Interface chemistry of a minibinder against a Pseudoalteromonas zinc-finger protein

A binder for this site must cover aromatic and aliphatic side chains while also accommodating the charged groups and exposed backbone that lie among them. The target is a transcription factor zinc-finger domain-containing protein from Pseudoalteromonas, possibly a single domain of it, and the site spans strands, helices and loops. All structures and binding effects described here are computed, and none has been measured.

Target sequence: MRCVCKECDFQVWKGYGEIGFGCKCGYSWLPEKYYAALDGKGTFTFSAFSTHLNTTIGTASKHGCPQCSNTLVDKNLDEITLTHCENCKGVLFNLTQSRVFFQFYKLPNYDNRALHMLSDLPFIALLFS

The starting design is a 63-residue minibinder that meets the target with two helices: SLKKKILKIVEKAFWAAMERLSDENEAKYESGEISEEEAIEMADIMETAYLIFMEIKQRVNSQ

The predicted pose of the binder on its target:
């Protein structure tokens, strides 16, 4: 799956849809199945988010959808900004937008488990200062 | 800088680990070893690890 930056392919996680991570540009692609599964975590409700997302008027993005090639739509949902595919229902975040999304909805804090997974990487400790 | 050289090595290992975990998680879910909820939880942990790693990368590159 080509990243919207057009300079790399997404690193694709396949366990629940085709979630994409950009390796150098910091974009992430979250299919509808993924954020539907966030329902009930933190303050996130799928029906409320989906309704807000689908009723928000946005502006045409310069990016095409990585799944269906339709023009994406840039949207503001209160404090959240994102880019939405109105055909596939997937959402594109850059790094900052993704952090704001998770913080705004108080999504579960997996920091300890994530840090444990990262601790198995060679030389990771040398990057902490 | 030394940290930028180390980051290059660590990032390669990070993406290799993400690919292995993704393949393992999908295989476990399809075989029924884990539930849908467990598969989603692993996806959330992987997303959290991605966000933390990108913050580390951003910090190292700004030094």
């Amino acid at each position: 799956m080509r990243c919207v930056c057009k300079e790399c392919d997404f690193q694709v996680w396949k366990g629940y849809g085709e979630i994409g991570f950009g390796c150098k540009c910091g974009y992430s692609w979250l299919p509808e199945k993924y954020y539907a599964a966030l329902d009930g975590k933190g303050t996130f409700t799928f029906s409320a988010f989906s309704t807000h997302l689908n009723t928000t008027i946005g502006t045409a993005s310069k990016h095409g959808c990585p799944q269906c090639s339709n023009t994406l739509v840039d949207k503001n949902l209160d404090e959240i900004t994102l880019t939405h595919c109105e055909n596939c229902k997937g959402v594109l975040f850059n790094l900052t937008q993704s952090r704001v999304f998770f913080q705004f909805y108080k999504l579960p804090n997996y920091d300890n488990r994530a840090l444990h997974m990262l601790s198995d990487l060679p030389f990771i400790a040398l990057l902490f200062s | 800088s030394l940290k930028k050289k180390i980051l290059k090595i660590v990032e390669k290992a990070f993406w290799a680990a993400m690919e292995r975990l993704s393949d393992e998680n999908e295989a476990k879910y399809e075989s029924g070893e884990i539930s849908e909820e467990e598969a989603i939880e692993m996806a959330d942990i992987m997303e959290t690890a991605y966000l933390i790693f990108m913050e580390i990368k951003q910090r190292v590159n700004s030094q």

Each mutant is built on and compared with the incumbent, the best design so far. Mutations are always in the binder, and target residues are labelled as such.

I6->L + E47->H is predicted to bind far more tightly than the starting design. In the second helix, E47 lies against target F21 and F102, whereas H47 hydrogen-bonds to target W13 and packs among target W13, L30 and Y34. In the first helix, L6 keeps target L126 and trades target L127 for F123. A ring that can remain neutral plausibly suits the aromatic surroundings of position 47 better than a carboxylate does, although the two mutations are not tested apart. Both are carried forward.

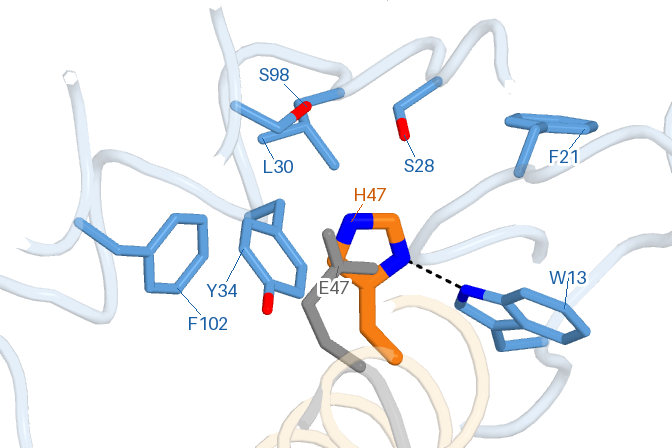
E47->H near target W13, F21, L30, Y34 and F102, with the old side chain gray, the new one orange and target residues blue. Dashes in these pictures mark polar contacts in a single prediction; only those that persist from model to model count as bonds in the text.

N25->E + Y50->W is expected to reduce affinity sharply. N25, in the first helix, hydrogen-bonds to the backbone of target K14, while E25 simply rests on target W13. Y50, in the second helix, bonds to the backbone of target C23, G26 and Y27, and W50 retains only the bond to target C23. A poorer match to exposed backbone at either position may be responsible, and neither mutation is kept.

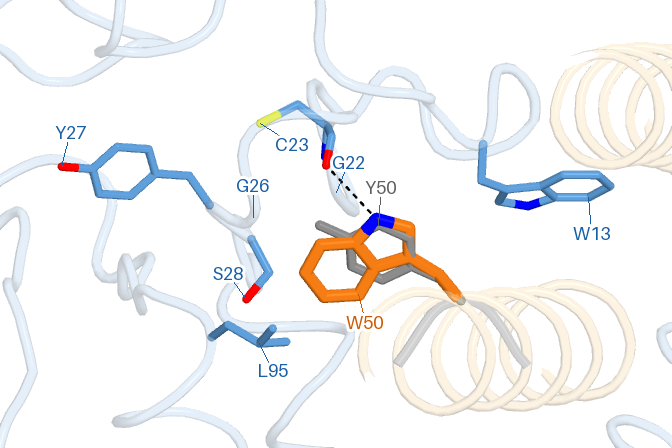
Y50->W beside target G22, C23, G26, Y27 and S28.

I45->S + M46->V + Y50->D is predicted to bind far worse and is discarded. In the incumbent's second helix, I45 lies against target Y110, R113 and A114, and both M46 and Y50 touch target W13. The mutant cannot be placed reliably, so its contacts are unknown, but shrinking all three side chains probably removes much nonpolar surface.

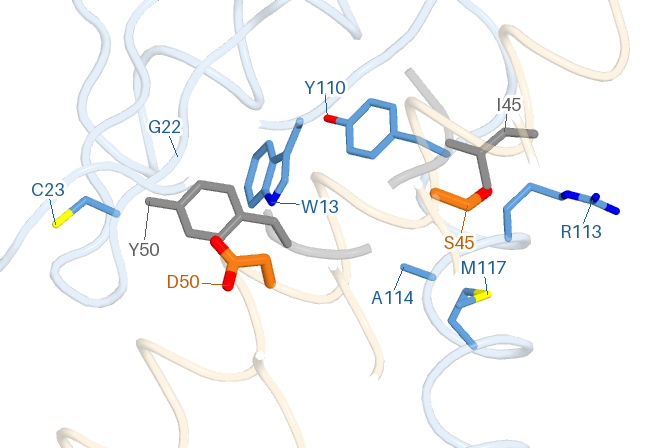
Y50->D and I45->S with target W13, G22, C23, Y110, R113 and A114.

With A17->P + R59->A, the prediction is a strongly destabilized complex. A17 only grazes target L121 and P17 has no consistent partner, while A59 sits more fully against target F128 than R59 does. These small shifts explain little. Proline may instead distort the first helix, which would fit the loss of the links from binder S22 and D23 to target K14. The incumbent stays.

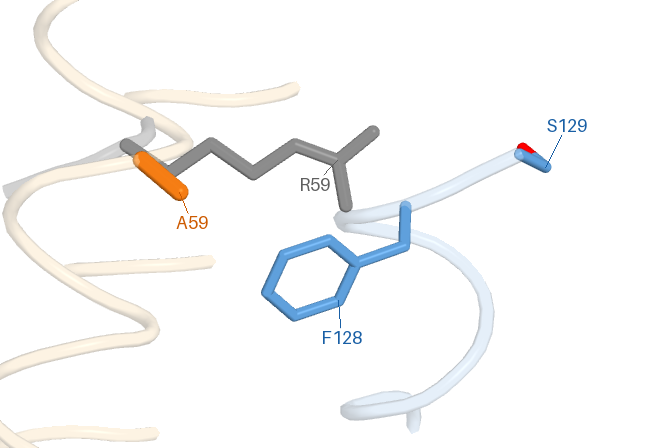
R59->A next to target F128 and S129.

M18->G + L21->E + Y50->E is predicted to bind much more weakly and is dropped. No dependable bound arrangement emerges. In the incumbent, M18 touches target W13, L21 touches target M117, and Y50 engages target backbone. Glycine tends to loosen a helix, and glutamate is costly to remove from water, so any of the three could contribute.

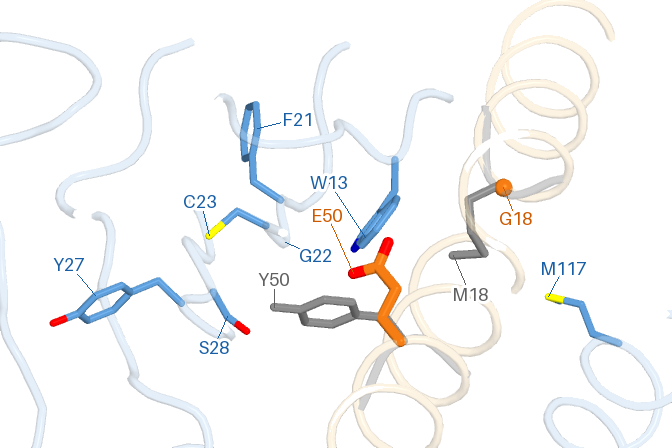
Y50->E and M18->G, overlaid on the incumbent's pose, near target W13, G22, C23, Y27 and M117.

E41->P + I56->P is expected to reduce affinity greatly and is also rejected. E41 forms a salt bridge with target R113, and I56 rests on target L127 and F128. The mutant's placement is too uncertain to give contacts. Because proline lacks the amide hydrogen that a helix relies on, damage to the second helix may matter as much as the missing side chains.

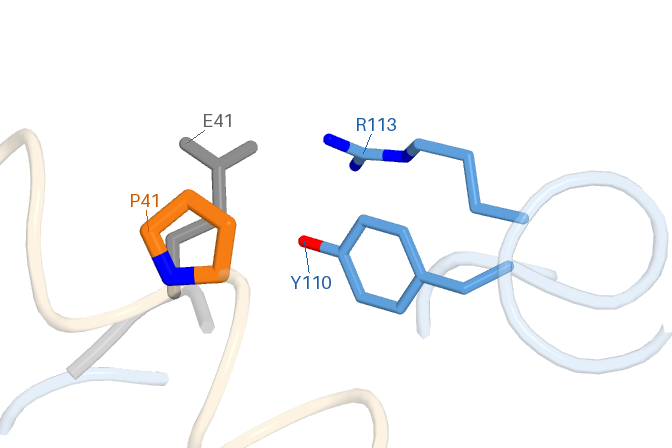
E41->P, overlaid on the incumbent's pose, beside target Y110 and R113.

For D23->Q + A39->F, much weaker binding is predicted. Q23 gives up the salt bridge from D23 to target K14. A39, in the second helix, touches target G15, and the larger F39 reaches target K14 as well, while binder S22 and N25 lose their hydrogen bonds to the nearby target backbone. Lost charge, crowding by the ring, or both may unsettle this polar network. Neither mutation is retained.

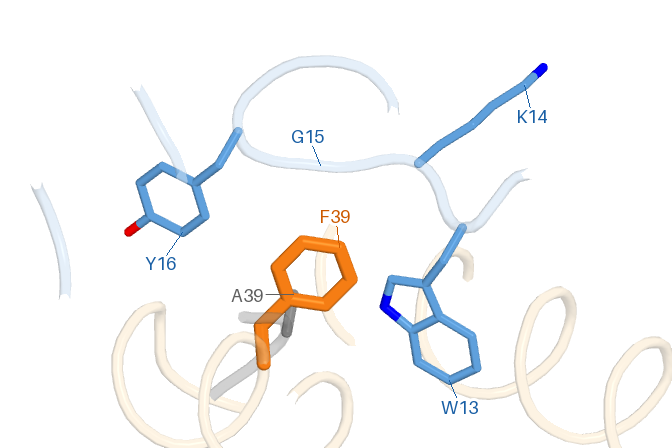
A39->F against target W13, K14, G15 and Y16.

E11->Q + M54->K is predicted to destabilize the complex severely and is set aside. Position 11 loses only a marginal contact with target K24. Late in the second helix, M54 lies against target K24 and L95; K54 keeps the leucine contact and bonds to the backbone of target C23. A positive charge near target K24 may cost more than that bond returns. Binder S22, D23 and N25 also lose polar contacts, for no evident reason.

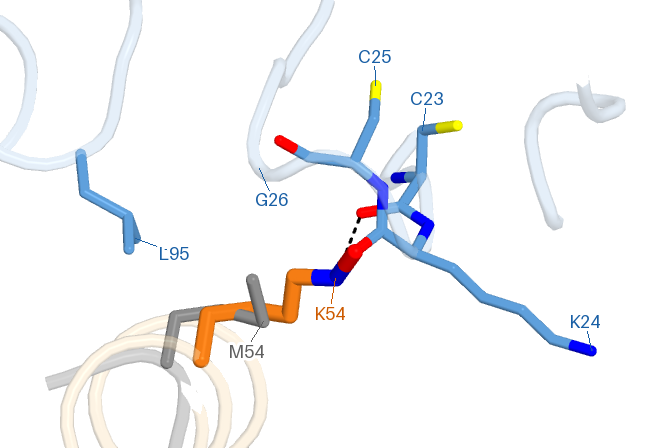
M54->K among target C23, K24, G26 and L95.

I45->E + M54->R is predicted to bind far worse, leaving the incumbent in place. The mutant has no trustworthy pose. It replaces nonpolar side chains that face target Y110, R113 and A114 in one case and target K24 and L95 in the other, and the penalty for partly burying charges is a reasonable explanation.

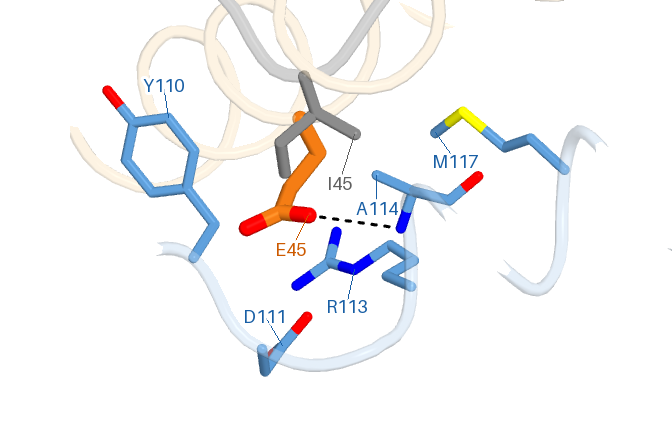
I45->E near target Y110, D111, R113 and A114.

N25->Q + E41->D + A43->H is expected to reduce affinity by a wide margin and is not adopted. D41 preserves the salt bridge with target R113, but Q25 loses the bond to the backbone of target K14. A43, in the second helix, touches target I19, whereas H43 also presses on target W13 through Y16 and on target Y34. Binder D44 and I45 meanwhile lose their packing against target Y110, suggesting that the added bulk may shift the helix.

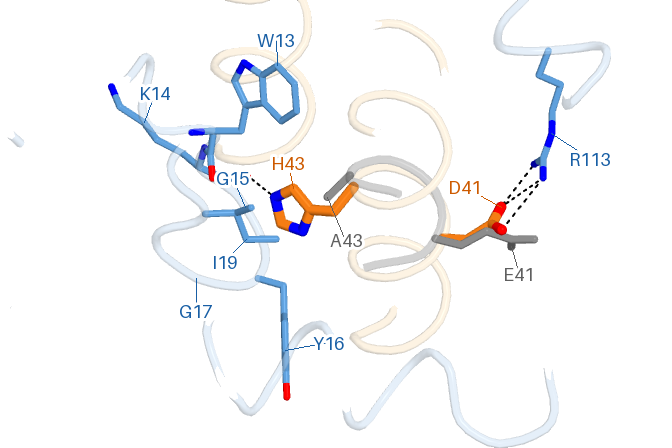
A43->H and E41->D with target W13, K14, Y16, I19 and R113.

E19->M + I52->L is predicted to bind more weakly, though the loss is less severe. Either residue at position 19 merely brushes target Q11. In the second helix, I52 meets target L115 and L118, while L52 meets target D111, A114 and L115. Exchanging a leucine neighbor for an aspartate may make this a poorer hydrophobic fit. The incumbent is unchanged.

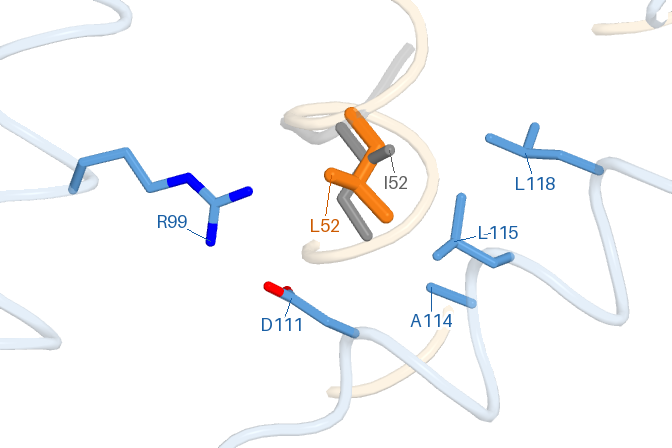
I52->L beside target D111, A114, L115 and L118.

N25->I + A49->R is predicted to destabilize the complex greatly and is discarded. No reliable pose is available. An isoleucine side chain cannot reproduce the hydrogen bond from N25 to target K14. A49 sits against target A114 and L118, where a long, charged arginine probably finds little room.

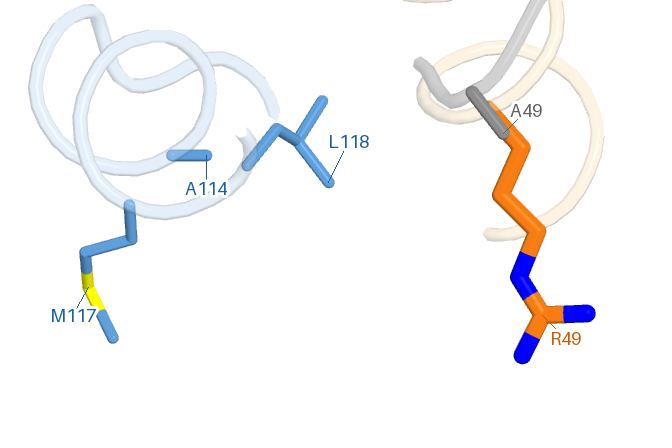
A49->R facing target A114, M117 and L118.

L6->K + Y50->H + M54->Q is expected to leave affinity about the same, so the incumbent stands. K6 touches target F123 and L126 as L6 does, presumably through its aliphatic stem. H50 keeps a ring against target W13, G22 and G26 but lacks the tyrosine's hydrogen bonds. Q54 retains target L95 and bonds to the backbone of target C23, as K54 does, but without a charge. The tyrosine's bonds thus appear dispensable in this combination, perhaps because a compact ring remains and glutamine compensates.

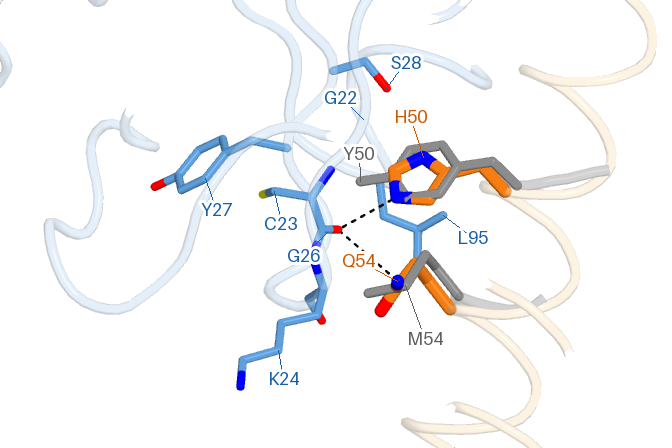
Y50->H and M54->Q near target G22, C23, G26, Y27 and L95.

A13->H + D44->I + N61->D is expected to enhance affinity. Position 13 touches target P122 before and after, and position 61 has no lasting target contact. In the second helix, D44 hydrogen-bonds to target Y34 and touches target Y110; I44 gives up that bond and nestles among target L38, F102, N109 and Y110. Binder E37 also gains a salt bridge with target K41. Replacing a charge in this largely nonpolar pocket is a plausible source of the gain, though it is not isolated. All three mutations enter the new incumbent.

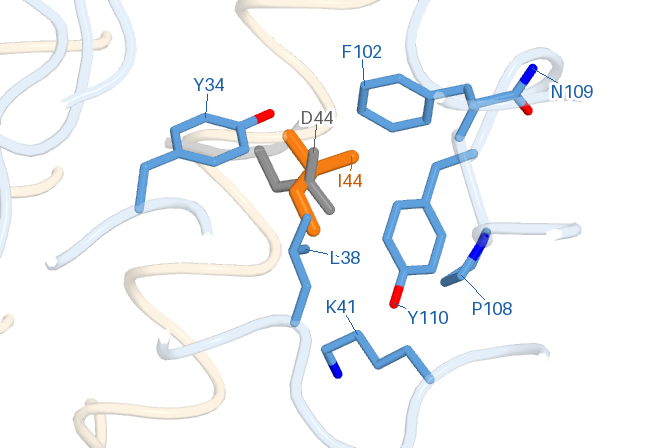
D44->I among target Y34, L38, F102, N109 and Y110.

K3->E + I40->F + Y50->M is predicted to bind far worse than that incumbent and is dropped. E3 loses the hydrogen bond to target S129 and touches target L127. F40 keeps the neighbors of I40 and adds target L38 and K41. M50 only skims the target segment that Y50 packs against and bonds to. Having neither the ring nor its hydrogen bonds may be the main cost, although the other mutations could share in it.

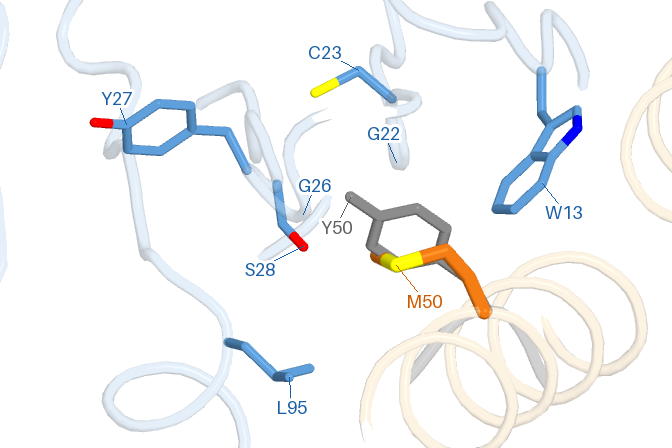
Y50->M beside target G22, C23, G26, Y27 and S28.

For A49->P + I52->L + R59->Y, a large reduction in affinity is expected. P49 keeps the alanine's contacts with target A114 and L118, L52 leaves target L115 and L118 for F128, and position 59 has no stable partner either way. A mid-helix proline may strain the backbone, and leucine at 52 again misses target L118. None of these is kept.

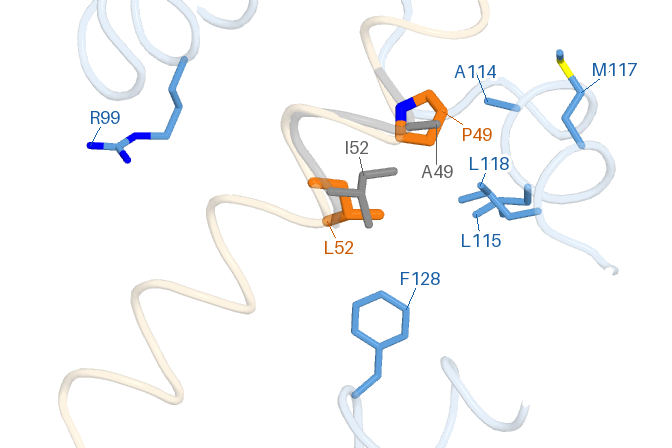
A49->P and I52->L with target A114, L115, L118 and F128.

K3->F + V10->A + M18->L is predicted to bind about as well as the incumbent and does not replace it. F3 loses the hydrogen bond to target S129. V10 rests on target F123, I124 and L127, whereas A10 makes only glancing contacts. L18 keeps target M117 and exchanges target W13 for Q11. New packing of binder F53 against target L118 and L121 may offset the losses.

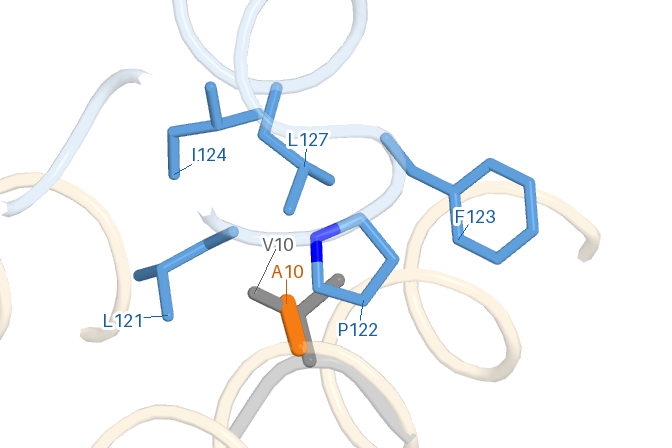
V10->A near target L121, P122, F123, I124 and L127.

The best design overall carries I6->L + A13->H + D44->I + E47->H + N61->D and is predicted, with a confidently modelled interface, to bind far more tightly than the starting design.

Final sequence: SLKKKLLKIVEKHFWAAMERLSDENEAKYESGEISEEEAIEMAIIMHTAYLIFMEIKQRVDSQ

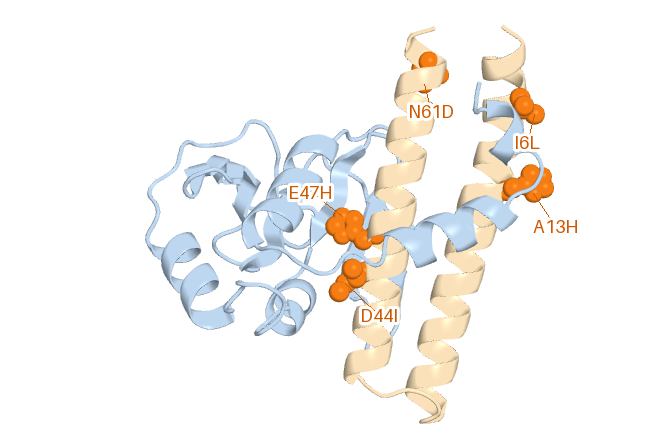
The whole final complex, with the target pale blue, the binder pale orange and side chains that differ from the start as orange spheres.

The predictions favor an interface centered on the binder's second helix, although every mutant combines changes and individual preferences remain inferences. Uncharged residues are favored over carboxylates facing the target's aromatic surface: isoleucine at 44 against target L38, F102 and Y110, and histidine at 47 among target W13, L30 and Y34. Position 50 appears to need a compact polar ring, either tyrosine bonded to target backbone or histidine accompanied by glutamine at 54. Around these, the favored design has isoleucine at 45 and 52, alanine at 39, 43 and 49, and an uncharged residue at 54.

On the first helix, the predictions favor keeping the polar network of S22, D23, N25 and E26 around target K14, while positions 3, 6 and 10 appear more tolerant. They disfavor proline within either helix, bulky replacements for the close-fitting alanines, and charges at 45, 50 or 54, even where the new side chain makes additional contacts.